# Reshaping an antibody interface on a YdbS-like PH domain

The target, a YdbS-like PH domain-containing protein from Bacteroidota: MKKYTASRLSEGNRIFPCEILMDDLAVTLKLPGFLNGKETTIPMNRISSVDIETPLVGYSTIIIETTGEGAIIAHGFTKAEVSEMKTTLLSKILKS

The starting antibody Fv, heavy and light variable domains: VH: EVQLQQSGPELVKPGASVKISCKASGYTDDDNYFNWMKQSPEKSLEWIGEIDAENGETTDNQKFKAKATLTVDKSSSTAYMQLKSLTSEDSAVYYCARDSFAYWGQGTSVTVSS VL: DIVLTQSPASLAVSLGQRATISCRASESLANPNYNNLQWYQQKPGQPPKVLIYAATRLNSGVPARFSGSGSGTDFSLNIHPVEEDDIAMYFCQQYFKLPFTFGGGTKLEIK

Modelled complex:
């Protein structure tokens, strides 16, 4: 299981930083809250594309689309983090 | 239950300094940040800054950087805010808050009288 | 700094009526996952209490007659039906970027 936590320095993550979790079966976006968080999980076999946005200045975004309903869009990671996430996901998708 | 207990009211002269304490008790979430707010007599609220209770790192509102100094004593779960070079414009109620502003202290009234 | 403009500054409603408080941000408070806005209630002599977070999510223990709506730059707090216990000041606060800023407040009274 790999875990990536958005930087509290990035916009929109100061209080409730989002998290990306990956294992061999799925990728999960965790959105914390006061008592209850929200999780969105996409099985590897349902992922249709993985994209990253890496601006020259500031934090990067990962975009994970599904073959069905839903998507994961998560901002607040370094360029290195989103690149690693993309490489890892594409590898796990090929194995599923 | 998490509680934040602030130090008592302060009546001080212009030019003096005051140090307000905020002690956390009970269980808290993973959020270790103390936030400080000023509420002026007209009831407006301003964020002063925050301090990480684990490592003492601060993030300050630039407006208050010369006025307020934030510190923390990790062993006692107590945050401090020192206000210096006080003027009548610093008369306000000051609050600490934790856990994404879910828990607030009772407030500390500071009155600067000439 | 993001400026939050609340309106009205003061509001008087009859018991059982609807109260609506507006908060307008000088720039968008949205990231992909949230609108980064909280609503607070503050009764006289007390600290603020969180009513709504993420613009629309009701905090635990808050009565369902409170609701939040809006996105981007325009947000509303709705109280229906208004009860006597709702006499208070109400504030919006953004946590999208530093420094965190608050609206000027709205005083709710029962007429």
């Amino acid at each position: 299981m790999k875990k990536y936590t958005a930087s509290r320095l990035s916009e929109g993550n100061r209080i409730f930083p989002c998290e990306i979790l990956m294992d061999d079966l799925a990728v999960t976006l965790k959105l914390p809250g006061f008592l209850n968080g929200k999780e969105t999980t996409i099985p590897m076999n349902r992922i249709s594309s993985v994209d990253i946005e890496t601006p020259l200045v500031g934090y990067s975004t990962i975009i994970i689309e599904t073959t069905g309903e839903g998507a994961i869009i998560a901002h607040g990671f370094t360029k290195a983090e989103v690149s690693e996430m993309k490489t890892t996901l594409l590898s796990k998708i090929l194995k599923s | 239950e998490v509680q934040l207990q602030q130090s008592g009211p302060e009546l001080v002269k212009p030019g003096a300094s005051v140090k307000i304490s905020c002690k956390a008790s009970g269980y808290t979430d993973d959020d270790n940040y103390f936030n400080w707010m000023k509420q002026s007599p007209e009831k407006s609220l301003e964020w002063i800054g925050e301090i990480d209770a684990e490592n003492g790192e601060t993030t300050d509102n630039q407006k208050f950087k010369a006025k307020a100094t934030l510190t923390v004593d990790k062993s006692s779960s107590t945050a401090y805010m020192q206000l210096k070079s006080l003027t009548s414009e610093d008369s306000a109620v000051y609050y600490c808050a934790r856990d994404s502003f879910a828990y607030w202290g009772q407030g500390t009234s500071v009155t600067v009288s000439s | 700094d993001i400026v939050l403009t609340q309106s009205p500054a003061s509001l008087a409603v009859s018991l059982g009526q609807r109260a609506t408080i507006s908060c307008r941000a000088s720039e968008s408070l949205a990231n992909p996952n949230y609108n980064n806005l909280q609503w607070y209630q503050q009764k006289p002599g007390q600290p603020p209490k969180v009513l709504i977070y993420a613009a629309t999510r009701l905090n635990s223990g808050v009565p369902a007659r409170f609701s939040g709506s809006g996105s981007g730059t325009d947000f509303s707090l709705n109280i229906h039906p208004v009860e006597e216990d709702d006499i208070a000041m109400y504030f919006c606060q953004q946590y999208f970027k530093l420094p965190f800023t608050f609206g000027g407040g709205t005083k709710l009274e029962i007429k």

The site combines a target loop running from R8 through F16, a second loop carrying F34 and L35, and neighboring strands. It offers both charged side chains (R8, E11, R14, K38) and hydrophobic ones (I15, F16, L31, F34).

Every structure and outcome here is computed, and none has been confirmed by experiment. Numbering is sequential along each chain, not by an antibody scheme. Each step is compared with the working design, the best one so far.

## 1. Heavy S100G, light Y95H and light F96Y

Heavy S100 sits against target I15, F16 and F34, and light Y95 against I15 and F16. Light F96 contacts target E11 and G12, with a backbone hydrogen bond to G12. How does this variant compare in predicted affinity?

Prediction: It outperforms the starting design and becomes the working design.

Heavy G100 only grazes the target, light H95 keeps the tyrosine's partners, and light Y96 adds a hydrogen bond to E11. That bond may help, but the replacements arrive together, so none can claim the gain alone.

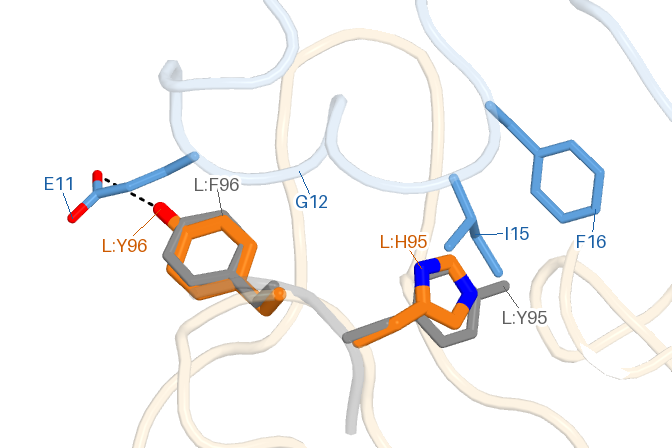
Light Y95H and F96Y beside target E11, G12, I15 and F16, with old side chains gray, new ones orange and target residues blue. In every panel, a dashed line is a polar contact in that particular model; a bond that most other predictions lack is treated as absent in the text.

## 2. Light Y96N

Light Y96, in CDR-L3, rests on target E11 and hydrogen-bonds to E11 and the G12 backbone. How does predicted binding shift with asparagine?

Prediction: It shifts downward, and Y96 stays.

The variant has no reliable pose. Asparagine could make the same backbone bond, so the missing ring is the likelier problem.

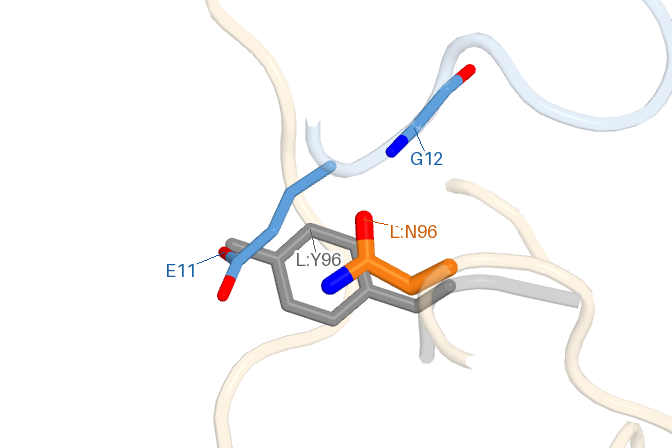
Light Y96N near target E11 and G12.

## 3. Heavy T59S and light F100Y

Heavy T59 hydrogen-bonds to target R14, and light F100 lies against the same arginine. Imagine replacing both: how would predicted affinity compare?

Prediction: It is roughly unchanged, and neither replacement is kept.

Heavy S59 nearly loses touch with R14, while light Y100 gains a hydrogen bond to it. The two effects may cancel.

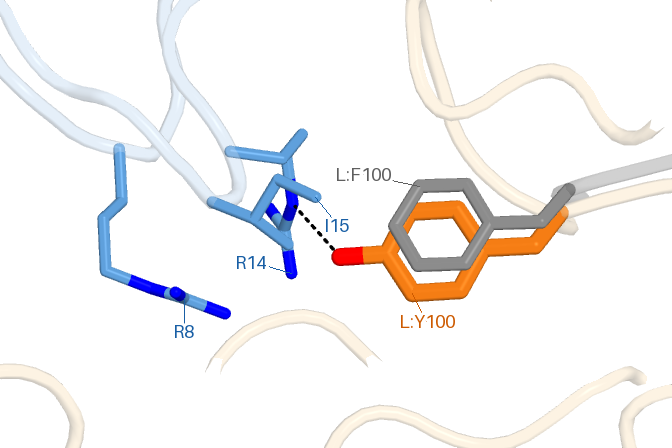
Light F100Y with target R8, R14 and I15.

## 4. Light Y34I and light Y53S

Light Y34 contacts target F16 and L31 and hydrogen-bonds to the target's P32 backbone. Light Y53, a framework residue, covers target F16, G33 and F34 and bonds to the target's N36 backbone. Does replacing both damage the interface?

Prediction: Yes, binding likely suffers badly, and both tyrosines stay.

No convincing complex emerges. Removing both rings probably leaves target F16 poorly covered, though their separate roles are unresolved.

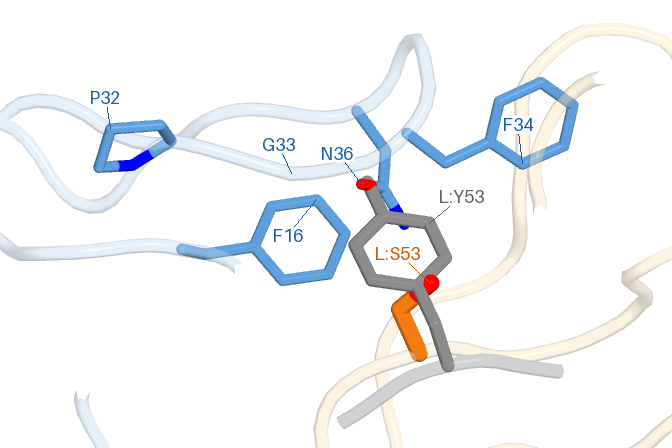
Light Y53S with target F16, P32, G33, F34 and N36.

## 5. Heavy A102L and light N36A

Heavy A102, in CDR-H3, touches target F34, while light N36, in CDR-L1, meets target G12. Does this pair strengthen predicted binding?

Prediction: Yes, stronger binding results, and both join the working design.

Leucine offers F34 more hydrophobic surface, a plausible source of the gain. But light A36 also eases away from G12, and light Y34 shifts its hydrogen bonding to the target's G12 and F16 backbone, so either replacement could be responsible.

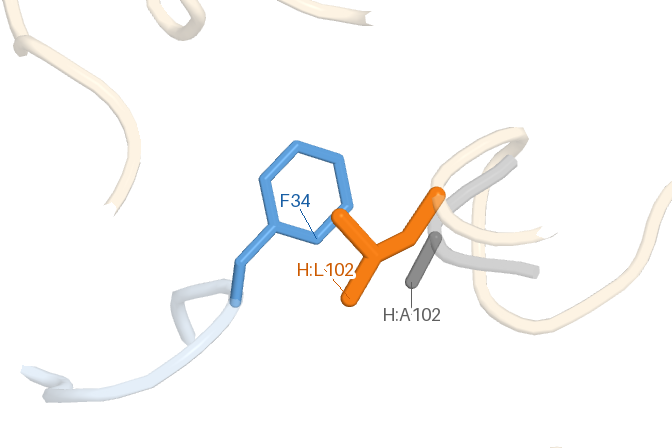
Heavy A102L beside target F34.

## 6. Heavy E50D and heavy G100S

Heavy E50 forms salt bridges with target R8 and R14, and heavy G100 brushes target I15 and F34. Is this variant a weaker predicted binder?

Prediction: Not weaker, just about equivalent, so the working design stands.

The shorter aspartate reaches R14 but not R8. Serine restores contact with I15, F16 and F34 and hydrogen-bonds to the I15 backbone. These changes may offset each other, or both may matter little.

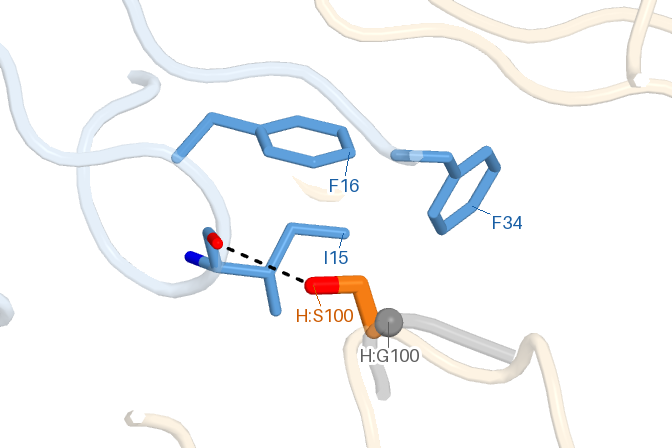
Heavy G100S with target I15, F16 and F34.

## 7. Heavy G100V

Heavy G100 lies at the edge of contact with target I15 and F34. How does valine compare in predicted affinity?

Prediction: It falls far short of the working design, and glycine stays.

The variant finds no dependable pose. Hydrophobic neighbors might seem to invite valine, but a position that accepts glycine and serine may lack room for a branched side chain.

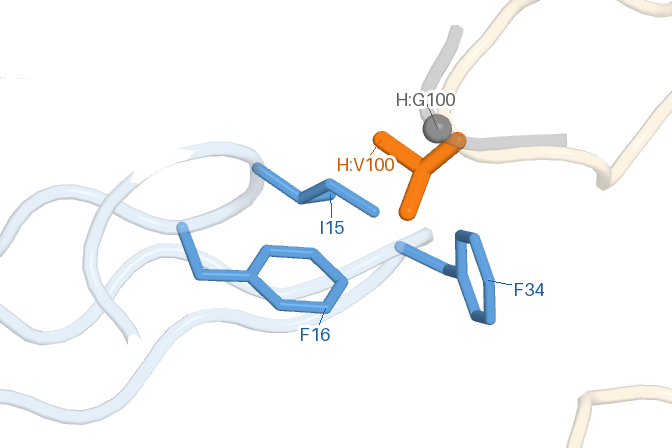
Heavy G100V with target I15, F16 and F34.

## 8. Heavy G100S and light H95Y

Heavy G100 skims target I15 and F34, while light H95 sits against I15 and F16. How does predicted binding shift if both revert to their starting residues?

Prediction: It shifts downward, and neither reversion is kept.

Serine contacts I15 and F34, and tyrosine keeps the histidine's partners. Elsewhere, heavy E50 loses target R8 and light Y34 loses target F16. Extra bulk around I15 may be displacing these neighbors.

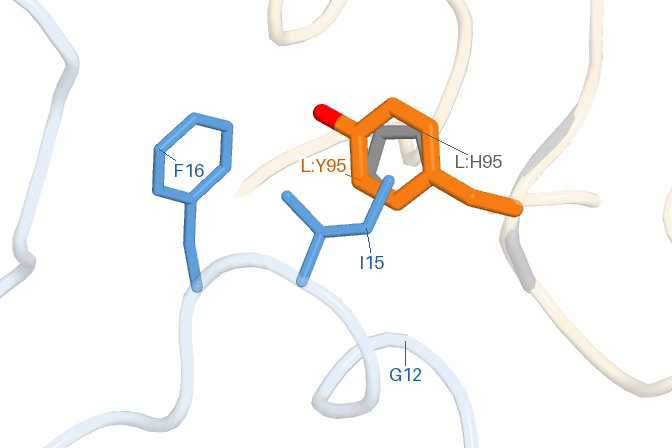
Light H95Y with target G12, I15 and F16.

## 9. Heavy Y33V and heavy F101I

Heavy Y33 lies against target R8, and heavy F101 against target I15. With both rings replaced by branched side chains, how would predicted affinity compare?

Prediction: Affinity is lower, and both aromatics stay.

Heavy I101 still reaches I15, but V33 makes no lasting contact. Heavy E50 also loses R8, and heavy L102 loses target F34, despite some new light-chain contacts. The tyrosine may help hold R8 in place for its salt bridge, though F101I could share the blame.

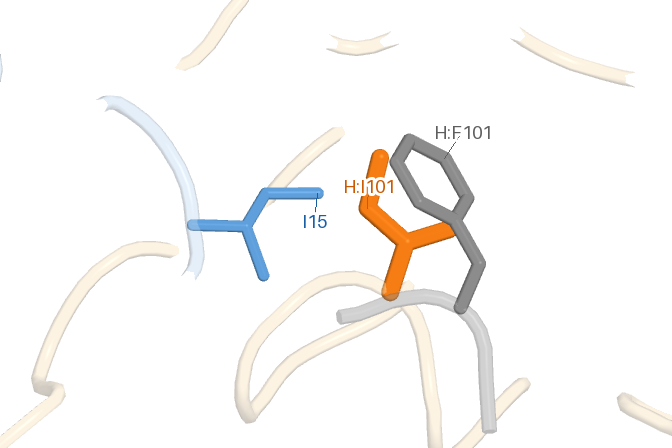
Heavy F101I beside target I15.

## 10. Heavy L102S and light Y96V

Heavy L102 contacts target F34. Light Y96 rests on target E11, its backbone bonded to G12. Do these replacements damage the interface?

Prediction: Yes, binding likely suffers severely, and both are dropped.

The complex cannot be modelled with confidence. Each replacement removes nonpolar surface facing a different target loop. Losing the ring at light 96 echoes step 2, but L102S may contribute too.

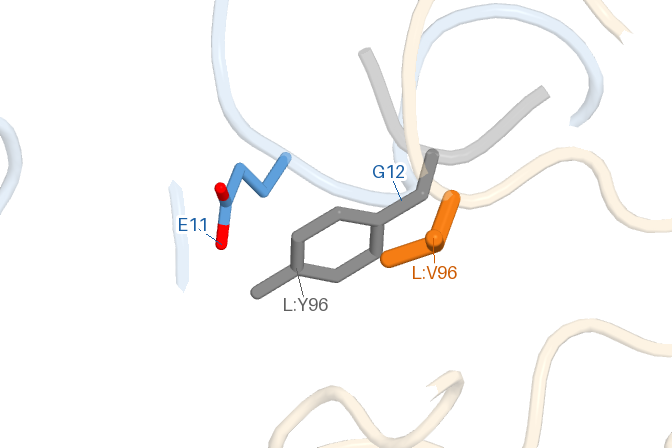
Light Y96V near target E11 and G12.

## 11. Light H95Y

Light H95, in CDR-L3, contacts target I15 and F16. Does tyrosine, as the only change, strengthen predicted binding?

Prediction: No, binding weakens, and histidine stays.

Tyrosine touches the same residues, but light Y34 again loses its packing against F16, now settling on target G12. The smaller histidine probably fits better among its neighbors. This replacement alone could account for the decline in step 8.

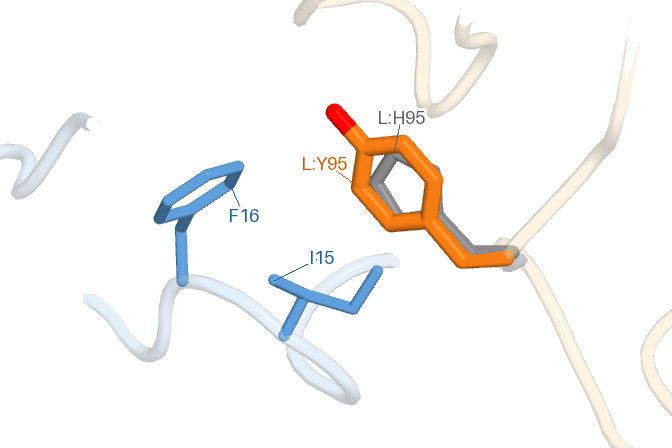
Light H95Y beside target I15 and F16.

## 12. Light Y34L and light R57E

Light Y34 contacts target F16 and hydrogen-bonds to the G12 and F16 backbone. Light R57, in CDR-L2, bonds to the target's N36 backbone and lies against target K38. Is this variant a weaker predicted binder?

Prediction: Not weaker but stronger, and both replacements enter the working design.

Light L34 makes only glancing contact, while E57 forms a salt bridge with K38. Removing a positive charge beside lysine is an appealing explanation, although Y34L is not tested separately. Since this design does without Y34, suspicion for step 4 leans toward Y53S.

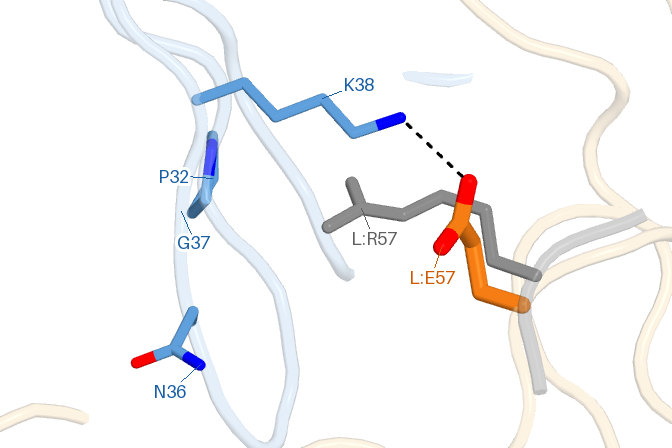
Light R57E with target P32, N36, G37 and K38.

## 13. Light P32M and light Y53A

Light P32 sits on target strand residues I73 and H75, and light Y53 spans target F16, G33 and F34. How does this variant compare in predicted affinity?

Prediction: It falls far below the working design and is set aside.

No trustworthy pose results. As in step 4, a large drop accompanies loss of Y53, suggesting its broad ring is an anchor. Removing the proline could also loosen CDR-L1.

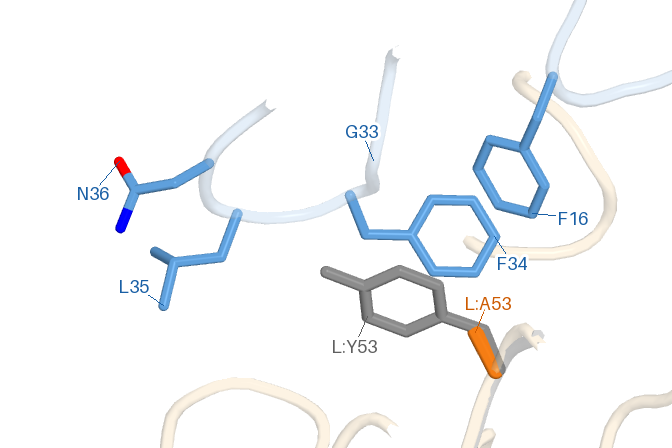
Light Y53A, laid onto the earlier design's pose, with target F16, G33, F34, L35 and N36.

## 14. Light F100L

Light F100, in CDR-L3, lies against target R14. How does predicted binding shift with leucine?

Prediction: It shifts upward, and L100 joins the working design.

Leucine scarcely touches R14, while heavy T59 now packs against the arginine. The smaller side chain may let R14 settle toward the heavy chain, though the contacts explain the gain only partly.

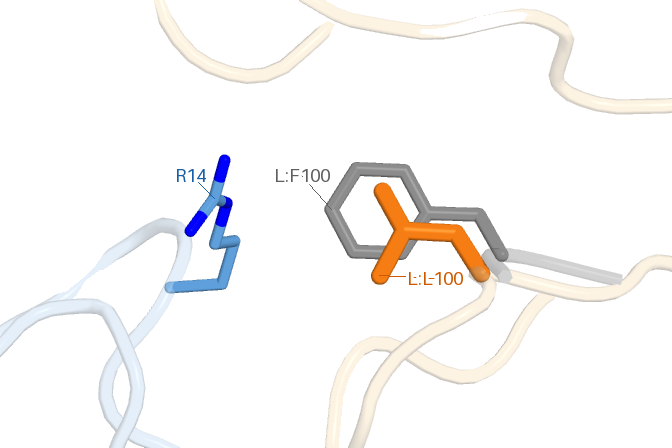
Light F100L beside target R14.

## 15. Heavy Y33R and heavy T59R

Heavy Y33 contacts target R8, and heavy T59 both touches and hydrogen-bonds to target R14. With arginine at both positions, how would predicted affinity compare?

Prediction: Affinity is much lower, and neither replacement is kept.

The variant has no well-defined pose. Bulky positive side chains facing the target's own arginines probably bring repulsion and crowding.

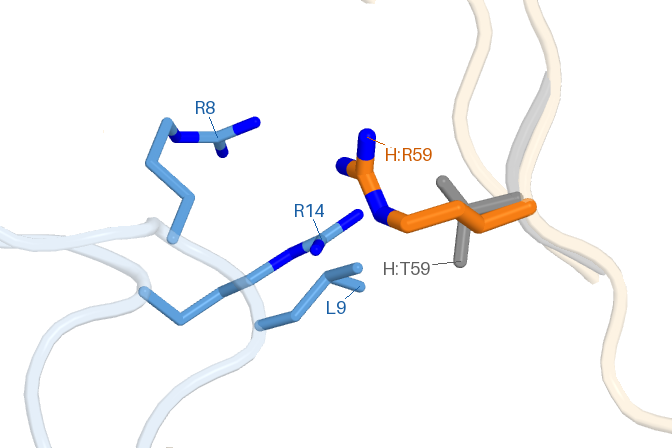
Heavy T59R, laid onto the earlier design's pose, with target R8, L9 and R14.

## 16. Light E57Q

Light E57 forms a salt bridge with target K38. Does neutral glutamine damage the interface?

Prediction: No, binding likely holds at about the same level, and E57 is retained.

Glutamine hardly meets K38, so the salt bridge appears dispensable. The gain in step 12 more likely comes from removing arginine, from Y34L, or from both.

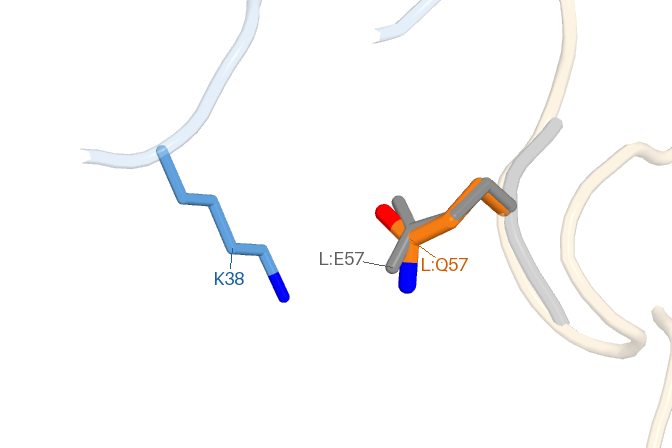
Light E57Q beside target K38.

## 17. Heavy L102I, light N33Y and light Y96F

Heavy L102 contacts target F34. Light N33 touches target L31 and hydrogen-bonds to the I73 backbone, while light Y96 meets target E11 and G12. Do these replacements strengthen predicted binding?

Prediction: No, binding weakens, and the working design stands.

Light Y33 spreads across target C18, L29, L31 and A74, bonding to N13 and the H75 backbone, and light F96 keeps the tyrosine's contacts. However, heavy I102, light Q38 and light V50 all lose target F34. That loss may outweigh the new contacts, though no single replacement can be blamed.

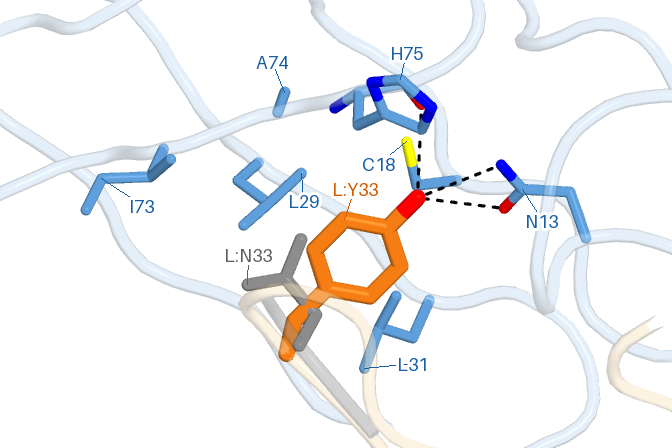
Light N33Y with target N13, C18, L29, L31, I73, A74 and H75.

## What this target wants from a binder

The best design comes from step 14 and is predicted to bind far better than the start, with a confidently modelled interface. It carries heavy S100G and A102L, plus light Y34L, N36A, R57E, Y95H, F96Y and F100L.

Its sequence: VH: EVQLQQSGPELVKPGASVKISCKASGYTDDDNYFNWMKQSPEKSLEWIGEIDAENGETTDNQKFKAKATLTVDKSSSTAYMQLKSLTSEDSAVYYCARDGFLYWGQGTSVTVSS VL: DIVLTQSPASLAVSLGQRATISCRASESLANPNLNALQWYQQKPGQPPKVLIYAATELNSGVPARFSGSGSGTDFSLNIHPVEEDDIAMYFCQQHYKLPLTFGGGTKLEIK

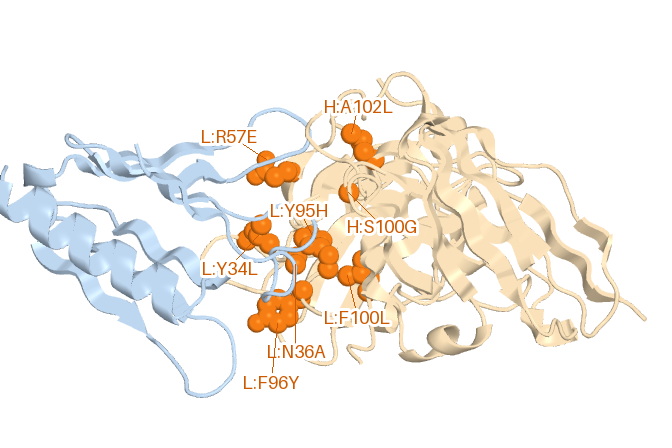
The final complex, with the target pale blue, the binder pale orange and side chains that differ from the start as orange spheres.

The predictions favor hydrophobic cover for target F34, supplied by heavy L102 and light V50 and Y53, with light Q38 alongside. Light Y53 also covers target F16, and light P32 and N33 rest on the adjoining strands. Around target I15, the favored arrangement is heavy F101, histidine over tyrosine at light 95, and a very small residue at heavy 100. Target E11 and G12 appear to want an aromatic ring at light 96.

For target R8 and R14, the predictions favor an acid at heavy 50, flanked by heavy Y33 and T59, with leucine over phenylalanine at light 100. Near target K38, glutamate and glutamine serve about equally at light 57.

They argue against positive charges facing the target's arginines, valine at heavy 100, and losing the rings at light 53 or 96, although several of these lessons rest on combined replacements. They also caution against simply adding contacts: a side chain that touches less can still make a better predicted binder.